# Mutating a nanobody against a Chryseobacterium immunity protein

The target is an Immunity protein 35 domain-containing protein from Chryseobacterium. Its binding site is made mostly of loops, with short stretches of strand and helix, and mixes hydrophobic side chains with aspartates.

Target sequence: MLNNEKMDKIAERYVKKISENINVELIIPNDVIIDKSYGRIYFYGAKDYKKHRLAGNGPFLVRNDTGIVIPFGTAMDVDYYIKGYEDGTWKPASYGVWDPN

Starting nanobody: QVQLVESGGGLVQAGASLRLSCAASGSYDKSYSHSYGWYRQAPGKQRELVAAIFERTGMPNYADSVKGRFTISRDRAKNMVYLQMNSLKPEDTAVYYCNFKEYFRTGTDSSWGQGTQVTVSS

This is the structural model for those sequences.
């Protein structure tokens, strides 16, 4: 089981990859992280949001068993995705799932 | 307990602009982080995110469908949240709700306004 420090580092790597791809500096606020028995859920956005107005930067889950990153969508409230993931009524698109290994 | 009152909805033609306002009042446990947001619900559809803004950082988040057209903003002195909606389309027709979300360690909780109708005709 990955500890919080290891999951946080995976989250930073994930967001850094996005940042490099879109050429926009991104941040992960540390005060809105949601802890679950299966991992941690993170939000992110542009550091300079007055210059860069992102869309589609949905929250994402880092699994504590594998470190796999599961992006949630932005069309719904985060609670919709959390509930759907937990009860199996929502699943991520396979192309969005990121394996950090 | 936080109360939210929306205003500024109405009937407009496609291409027009509207500005929604949300007056926030009341109290909450200040040891938790929070955000303000706008959600919308069209008949027969689920309530969906339009825009949110984290209080501490000011960082906004937008749905793809409104990118470049809508802007969320926060006036802390007046305790107001705004949604500037430009280039309105008929598919923006919905009831718009102001949202206050608290972030607990293991989950979130929301307070909602009663909503304001936005109708965009072609």
């Amino acid at each position: 089981m990955l500890n919080n420090e290891k999951m946080d580092k995976i989250a930073e790597r994930y967001v850094k990859k996005i940042s490099e791809n879109i050429n926009v500096e991104l941040i992960i606020p540390n005060d809105v992280i949601i802890d679950k028995s299966y991992g941690r859920i993170y939000f992110y956005g542009a550091k300079d949001y007055k210059k860069h107005r992102l869309a589609g930067n949905g929250p994402f889950l880092v699994r504590n068993d594998t470190g796999i990153v599961i992006p949630f969508g932005t069309a719904m409230d985060v609670d919709y995705y959390i509930k759907g993931y937990e009860d199996g009524t929502w699943k991520p698109a396979s192309y969005g799932v990121w394996d950090p290994n | 307990q936080v109360q939210l009152v929306e205003s500024g909805g109405g009937l407009v033609q496609a291409g027009a602009s509207l500005r929604l306002s949300c007056a926030a009042s009341g109290s909450y446990d200040k040891s938790y982080s929070h955000s303000y947001g706008w959600y919308r619900q069209a008949p027969g559809k689920q309530r969906e995110l339009v825009a949110a803004i984290f209080e501490r950082t000011g960082m906004p988040n937008y749905a793809d469908s409104v990118k470049g057209r809508f802007t969320i903003s926060r006036d802390r002195a007046k305790n107001m949240v705004y949604l500037q909606m430009n280039s309105l389309k008929p598919e923006d027709t919905a009831v718009y709700y102001c949202n206050f979300k608290e972030y607990f360690r293991t989950g979130t909780d929301s307070s909602w306004g009663q909503g304001t109708q936005v109708t965009v005709s072609s």

Nothing here was measured: all structures and binding effects are computed predictions. Residues are numbered sequentially along each chain, without an antibody numbering scheme. Every mutation is in the nanobody, and each mutant is compared with the parent, the best design so far.

## Met59 to Ile

Met59, in CDR2, packs against the target's Ile27, Pro29, Tyr44 and Gly45. How would you characterise binding with Ile here?

Prediction: Severely impaired. The mutant finds no reliable binding position. Ile is also hydrophobic, but it branches near the backbone, and the loop as it stands may not accommodate that shape. Met stays.

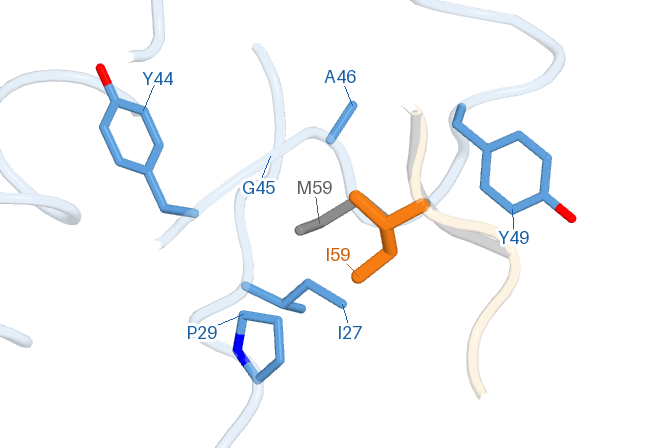
Met59 to Ile, laid onto the parent's pose near the target's Ile27, Pro29 and Tyr44, with the old side chain gray, the new one orange and target residues blue. The close-ups each come from a single predicted structure, whose polar contacts are dashed; the description keeps to bonds found in a majority of the models.

## Thr108 to Ser

Thr108, in CDR3, rests on the target's Ile34 and hydrogen-bonds to its Asp79. Would ordering the Ser mutant give you a better binder?

Prediction: No, a much worse one, with no dependable pose. Ser keeps the hydroxyl but lacks the methyl group, which probably helps Thr pack against the target and orient its hydrogen bond. Thr stays.

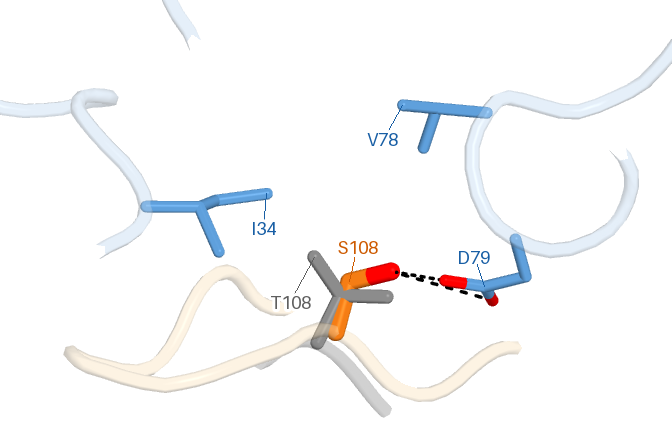
Thr108 to Ser beside the target's Ile34, Val78 and Asp79.

## Ser33 to Gly

Ser33, in CDR1, touches the target's Asp31 and hydrogen-bonds to its side chain and backbone. Is binding worse or better with Gly?

Prediction: Better, so this mutant becomes the parent. Gly33 makes a backbone-to-backbone hydrogen bond with that aspartate. The nanobody's Arg56 gains a hydrogen bond to the target's Asn30, and its Tyr103 reaches the target's Ile34. Removing the side chain may let neighbouring loops settle closer.

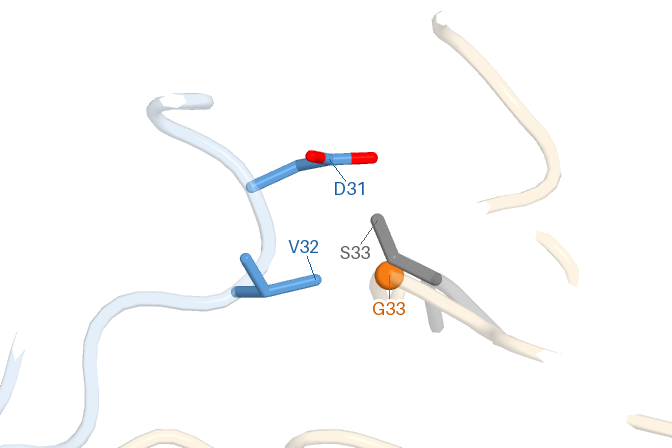
Ser33 to Gly beside the target's Asp31 and Val32.

## Thr108 to His

Thr108 touches the target's Ile34 and hydrogen-bonds to its Asp79. Is His, a larger polar residue, likely to strengthen binding?

Prediction: No, it probably weakens it greatly. His preserves both interactions and also packs against the aspartate, but the nanobody's Lys101 loses its salt bridge to that same Asp79. The ring may crowd out the lysine. The parent stands.

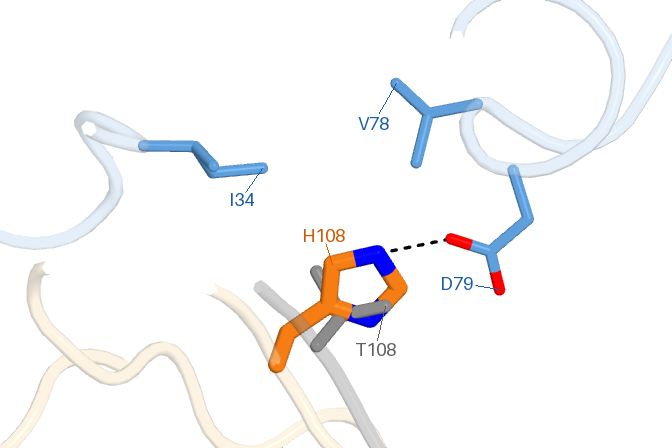
Thr108 to His near the target's Ile34, Val78 and Asp79.

## Met59 to Ile and Pro60 to Ile

In CDR2, Met59 covers the target's Ile27, Pro29, Tyr44 and Gly45, while Pro60 lies against its Tyr49. Should we expect Ile at both positions to leave binding intact, or change it?

Prediction: Change it, for the better, and both mutations carry forward. The isoleucines retain the old packing, and the Ile60 backbone hydrogen-bonds to the target's Asn57. The nanobody's Asn61 now touches that asparagine too, and its Thr57 meets the target's Ile27 and Pro29, although Tyr103 leaves the target's Ile34.

Why might Ile59 work now? Replacing proline frees a backbone NH and relaxes the loop, perhaps making room for a branched neighbour. Ile60 is not tested alone, so the gain belongs to the pair.

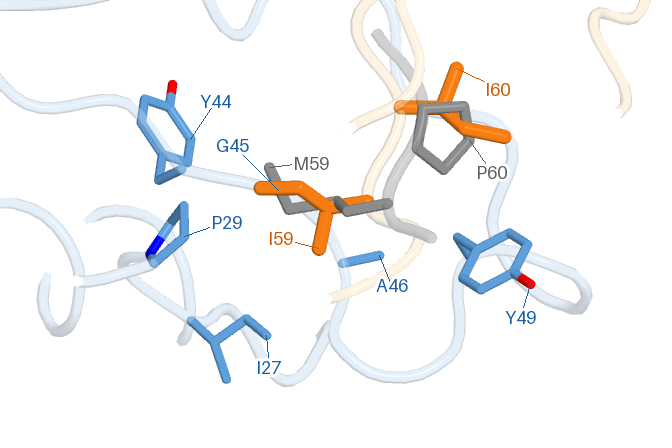
Met59 to Ile and Pro60 to Ile with the target's Ile27, Pro29, Tyr44 and Tyr49.

## Ile60 to Thr and Tyr103 to Phe

Ile60 packs against the target's Tyr49 and bonds through its backbone to the target's Asn57. Tyr103, in CDR3, sits on the target's Val32 and Phe43. How do Thr60 and Phe103 together change affinity?

Prediction: They probably lower it sharply. Both positions keep their contacts, and Phe103 adds the target's Ile34. However, the nanobody's Thr57 loses the target's Ile27, and Ile59 loses the target's Tyr44. CDR2 may sit less snugly, though either mutation could be responsible. Neither is kept.

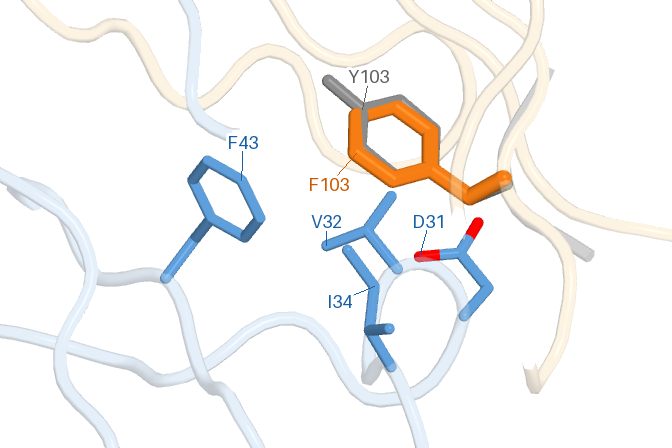
Tyr103 to Phe among the target's Val32, Ile34 and Phe43.

## Asp109 to Thr

Asp109, in CDR3, has no lasting contact with the target. What binding outcome would you expect from Thr?

Prediction: Essentially unchanged binding. Thr makes no lasting contact either, which suggests that this charge matters little to the interface. The parent keeps Asp.

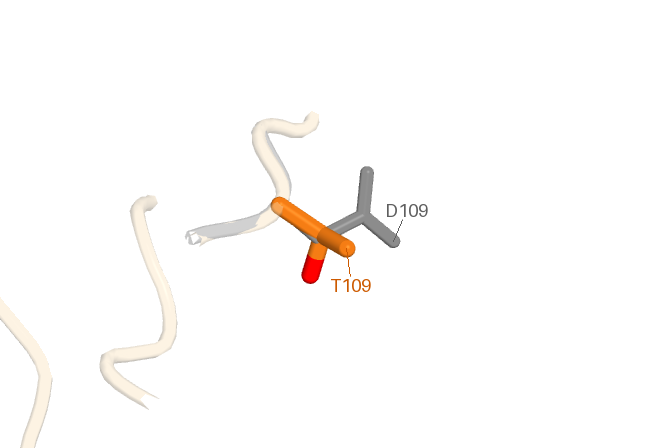
Asp109 to Thr, with no target residue close enough to be drawn.

## Gly58 to Arg, Tyr103 to Thr and Thr106 to Asn

Gly58, in CDR2, grazes the target's Tyr49. In CDR3, Tyr103 packs against the target's Val32 and Phe43, and the Thr106 backbone hydrogen-bonds to the target's Lys36. Would ordering this mutant get you a better binder?

Prediction: No, a far worse one, and it is set aside. No convincing complex emerges. Losing the aromatic ring could uncover the hydrophobic patch, and Arg could crowd CDR2, but the effects cannot be separated.

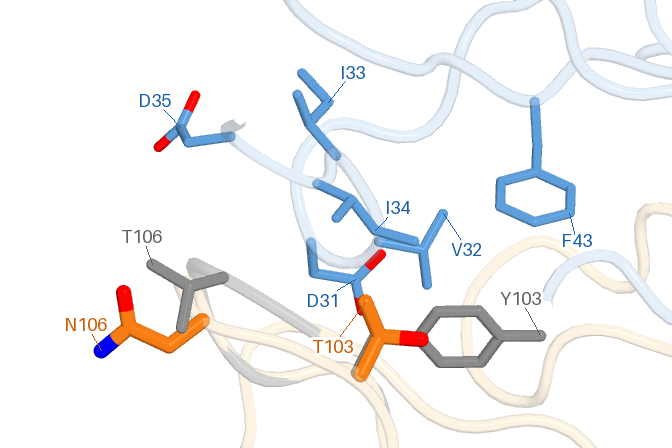
Tyr103 to Thr and Thr106 to Asn, laid onto the parent's pose near the target's Val32, Ile34, Asp35 and Phe43.

## Arg105 to Lys

Arg105, in CDR3, hydrogen-bonds backbone to backbone with the target's Asp35. Is binding worse or better with Lys?

Prediction: Neither; it is about the same. The bond persists, presumably because it does not involve the side chain, and the positive charge is conserved. Arg stays.

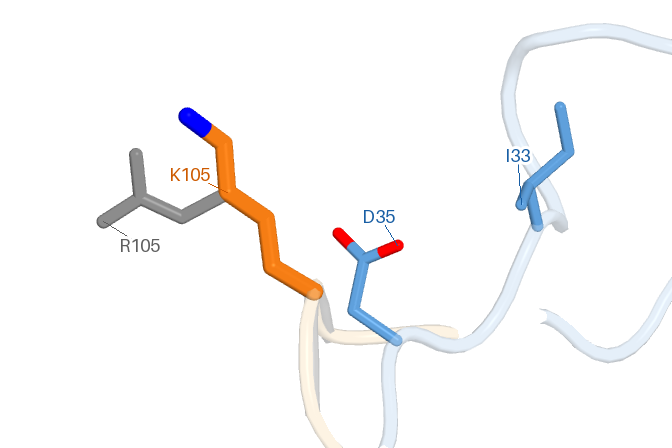
Arg105 to Lys beside the target's Ile33 and Asp35.

## Phe54 to Tyr, Thr57 to Phe and Tyr103 to Val

Phe54, in CDR2, shares the target's Val32 and Phe43 with Tyr103, while Thr57 touches the target's Ile27 and Pro29. Are these mutations likely to strengthen binding?

Prediction: No, they probably weaken it drastically, leaving no trustworthy pose. One hydrophobic patch is offered an added hydroxyl and a smaller side chain, while the other must take a bulky ring. Any of these could spoil the fit. The parent stands.

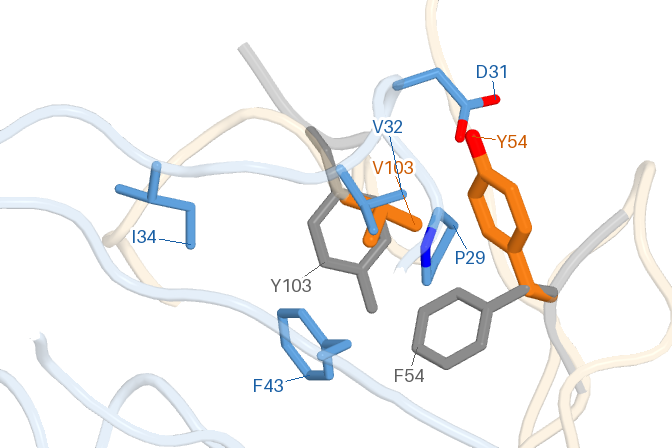
Tyr103 to Val and Phe54 to Tyr, laid onto the parent's pose by the target's Val32, Ile34 and Phe43.

## Tyr32 to Ile, Phe104 to Leu and Gly107 to Ser

Tyr32, in CDR1, makes no persistent target contact. In CDR3, Phe104 brushes the target's Ile33, and Gly107 brushes its Ile34. Should we expect these mutations to leave binding intact, or change it?

Prediction: Change it, for the better, giving a new parent. Ile32 and Leu104 hold no lasting contacts, and Ser107 only skims the target's Ile34. Tyr103 regains its packing on that isoleucine, while Gly33 loses its backbone bond to the target's Asp31. The contacts explain little here; loop shape may be involved, and no single mutation can take the credit.

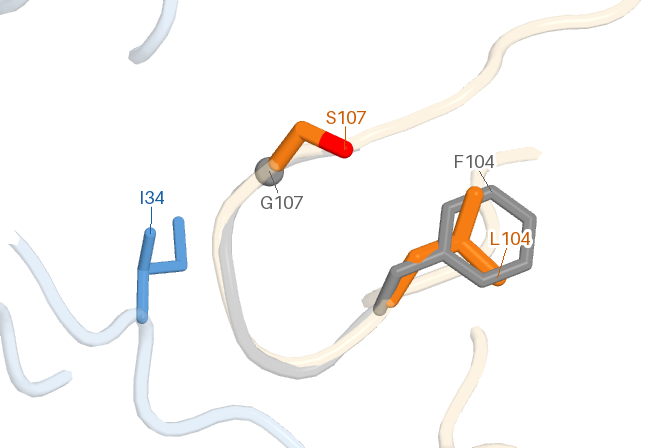
Phe104 to Leu and Gly107 to Ser near the target's Ile34.

## Thr108 to Pro

Thr108 still lies against the target's Ile34 and hydrogen-bonds to its Asp79. How does Pro change affinity?

Prediction: It probably lowers it. Pro keeps the packing but has no hydroxyl for the hydrogen bond. The nanobody's Lys101 also loses its salt bridge to the target's Asp79, while gaining contact with the target's Val78. Together with Ser and His, this suggests the position needs packing and hydrogen bonding from one compact side chain. Thr stays.

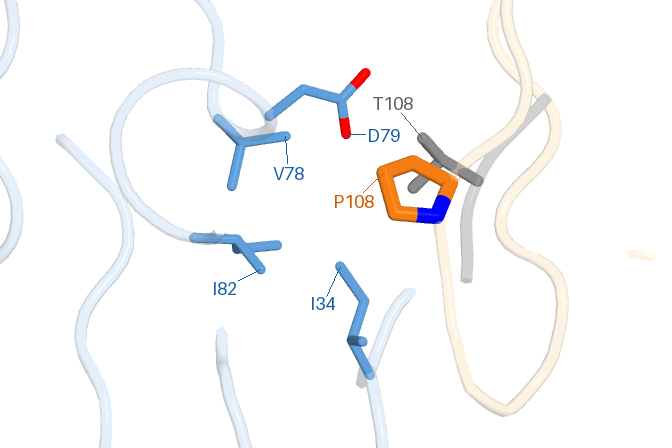
Thr108 to Pro beside the target's Ile34, Val78 and Asp79.

## Gly33 to Phe, Arg105 to Lys and Ser107 to Thr

Gly33 lightly touches the target's Asp31 and Val32, Arg105 bonds to the backbone of the target's Asp35, and Ser107 skims the target's Ile34. How would you characterise this mutant's binding?

Prediction: Badly impaired, so the parent stands. Phe33 packs against the target's Asp31 and Val32, and the other mutated positions keep their contacts. But the nanobody's Arg56 loses its hydrogen bond to the target's Asn30 and its packing on Asp31, and Thr57 loses the target's Ile27. Lys105 alone was neutral in an earlier parent, so a bulky Phe33 displacing CDR2 is a plausible cause, though Thr107 is not ruled out.

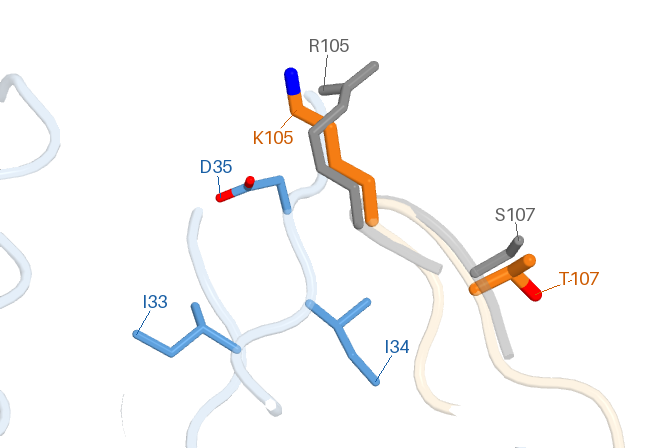
Arg105 to Lys and Ser107 to Thr along the target's Ile33, Ile34 and Asp35.

## Arg56 to Asp

Arg56, in CDR2, hydrogen-bonds to the target's Asn30 and lies against its Asp31, forming a salt bridge. Would ordering the Asp mutant give you a better binder?

Prediction: No, a much worse one, with no credible docked position. A short, negative side chain cannot replace that salt bridge and probably repels the target's aspartate. Arg stays.

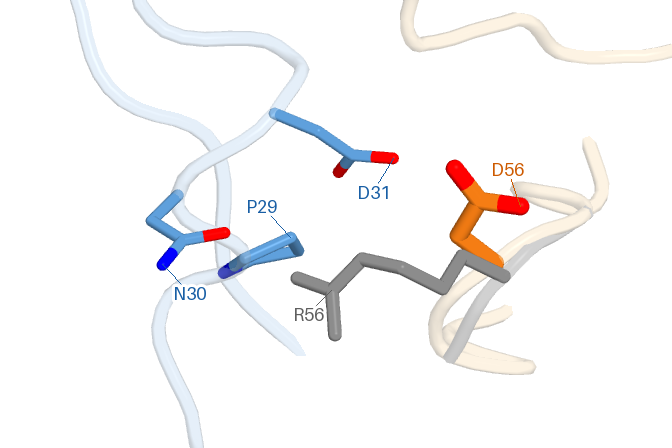
Arg56 to Asp, laid onto the parent's pose near the target's Pro29, Asn30 and Asp31.

## Gly58 to Ile, Thr106 to Tyr and Thr108 to Lys

Gly58 grazes the target's Tyr49. Thr106 touches the target's Asp35 and bonds through its backbone to the target's Lys36, while Thr108 spans the target's Ile34 and Asp79. Is binding worse or better with these mutations?

Prediction: Far worse, with no reliable pose, and none is kept. Every replacement adds bulk. Lys108 might seem a natural partner for the target's aspartate, but the earlier single mutants suggest that Thr is hard to replace. The other mutations may contribute too.

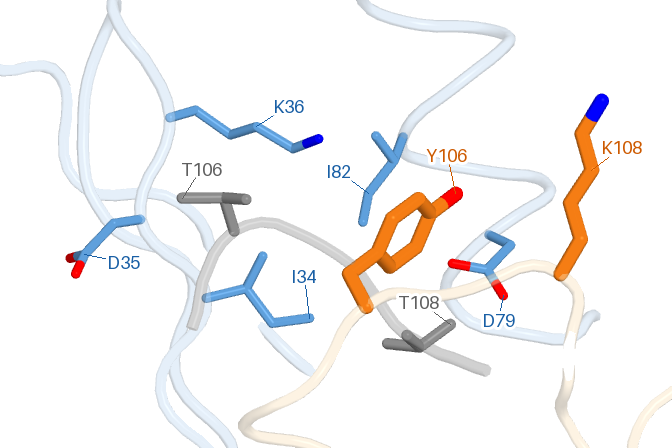
Thr106 to Tyr and Thr108 to Lys, laid onto the parent's pose near the target's Ile34, Asp35, Lys36 and Asp79.

## Phe54 to Leu, Ile59 to Met and Tyr103 to Asp

Phe54 and Tyr103 cover the target's Val32 and Phe43, with Tyr103 also reaching its Ile34. Ile59 packs against the target's Ile27, Pro29, Tyr44 and Gly45. Is this combination likely to strengthen binding?

Prediction: No, it probably weakens it severely, and no dependable complex forms. Met59 served in earlier parents, so suspicion falls more on removing both aromatic rings and placing a charge against a hydrophobic surface. The parent stands.

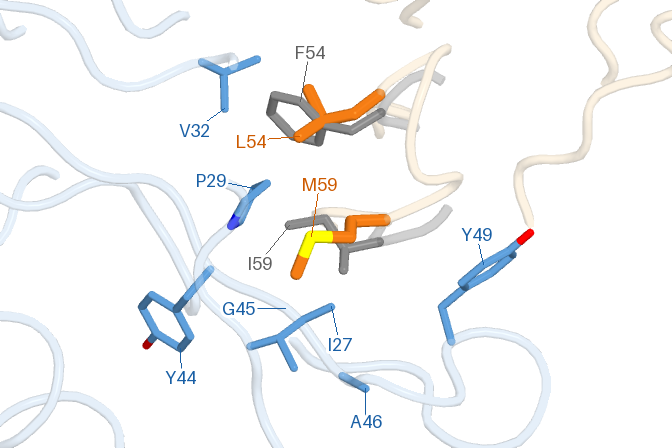
Ile59 to Met and Phe54 to Leu near the target's Ile27, Pro29, Val32 and Tyr44.

## Lys101 to His and Tyr103 to Met

Lys101, in CDR3, forms salt bridges with the target's Asp77 and Asp79, and Tyr103 rests on the target's Val32, Ile34 and Phe43. Should we expect His101 and Met103 to leave binding intact, or change it?

Prediction: Change it, much for the worse. The mutant has no convincing pose. His is shorter than Lys and mostly uncharged at neutral pH, while Met lacks a flat ring, so both interactions may suffer. Neither mutation is kept.

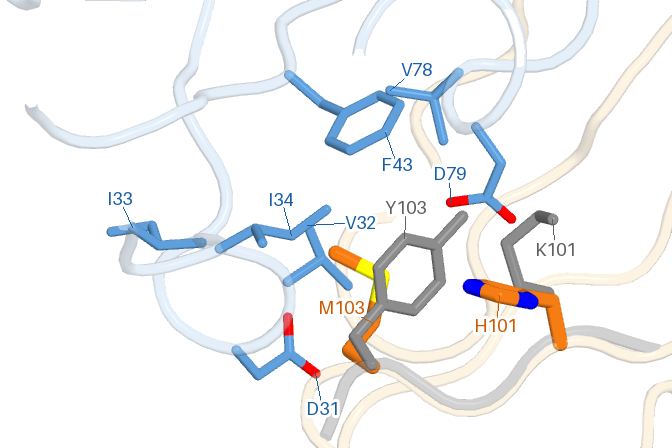
Tyr103 to Met and Lys101 to His, laid onto the parent's pose near the target's Val32, Ile34, Phe43 and Asp79.

## What does this target want from a binder?

The best design carries Tyr32 to Ile, Ser33 to Gly, Met59 to Ile, Pro60 to Ile, Phe104 to Leu and Gly107 to Ser. It is predicted to bind far better than the starting nanobody, with a confidently modelled interface.

Final nanobody: QVQLVESGGGLVQAGASLRLSCAASGSYDKSIGHSYGWYRQAPGKQRELVAAIFERTGIINYADSVKGRFTISRDRAKNMVYLQMNSLKPEDTAVYYCNFKEYLRTSTDSSWGQGTQVTVSS

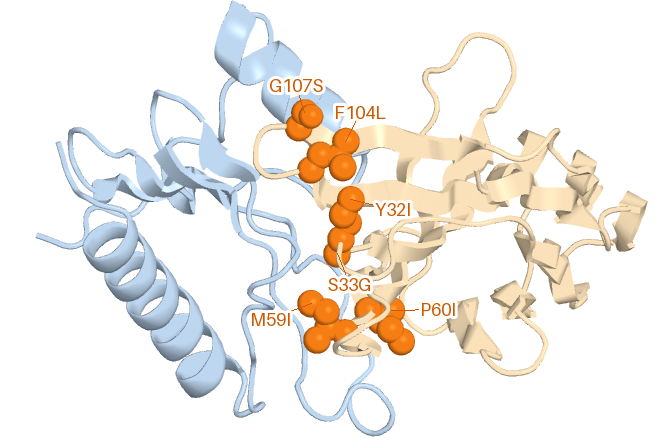
The whole final complex, with the target pale blue, the nanobody pale orange and side chains that differ from the start as orange spheres.

The predictions favor positive side chains facing the target's aspartates: Arg56 at Asp31, and Lys101 at Asp77 and Asp79. They favor Thr108 between the target's Ile34 and Asp79, and a minimal residue, Gly, at nanobody position 33.

They also favor hydrophobic cover. Ile59 and Ile60 work as a pair over the target's Ile27, Pro29, Tyr44 and Tyr49. The aromatic Phe54 and Tyr103 cover the target's Val32 and Phe43, though these nanobody positions were changed only in combinations.

The nanobody's framework contributes too, with Tyr39 bonding to the target's Asp77 and Thr71 to its Arg53, but it was never mutated. Position 105 binds through its backbone and accepts Arg or Lys, while position 109 accepts Asp or Thr.

The predictions argue against a negative charge at nanobody position 56, replacing Thr108, or introducing Ile59 while Pro60 remains. Less certainly, they discourage bulk at positions 33 and 58 and loss of the aromatic rings at 54 and 103.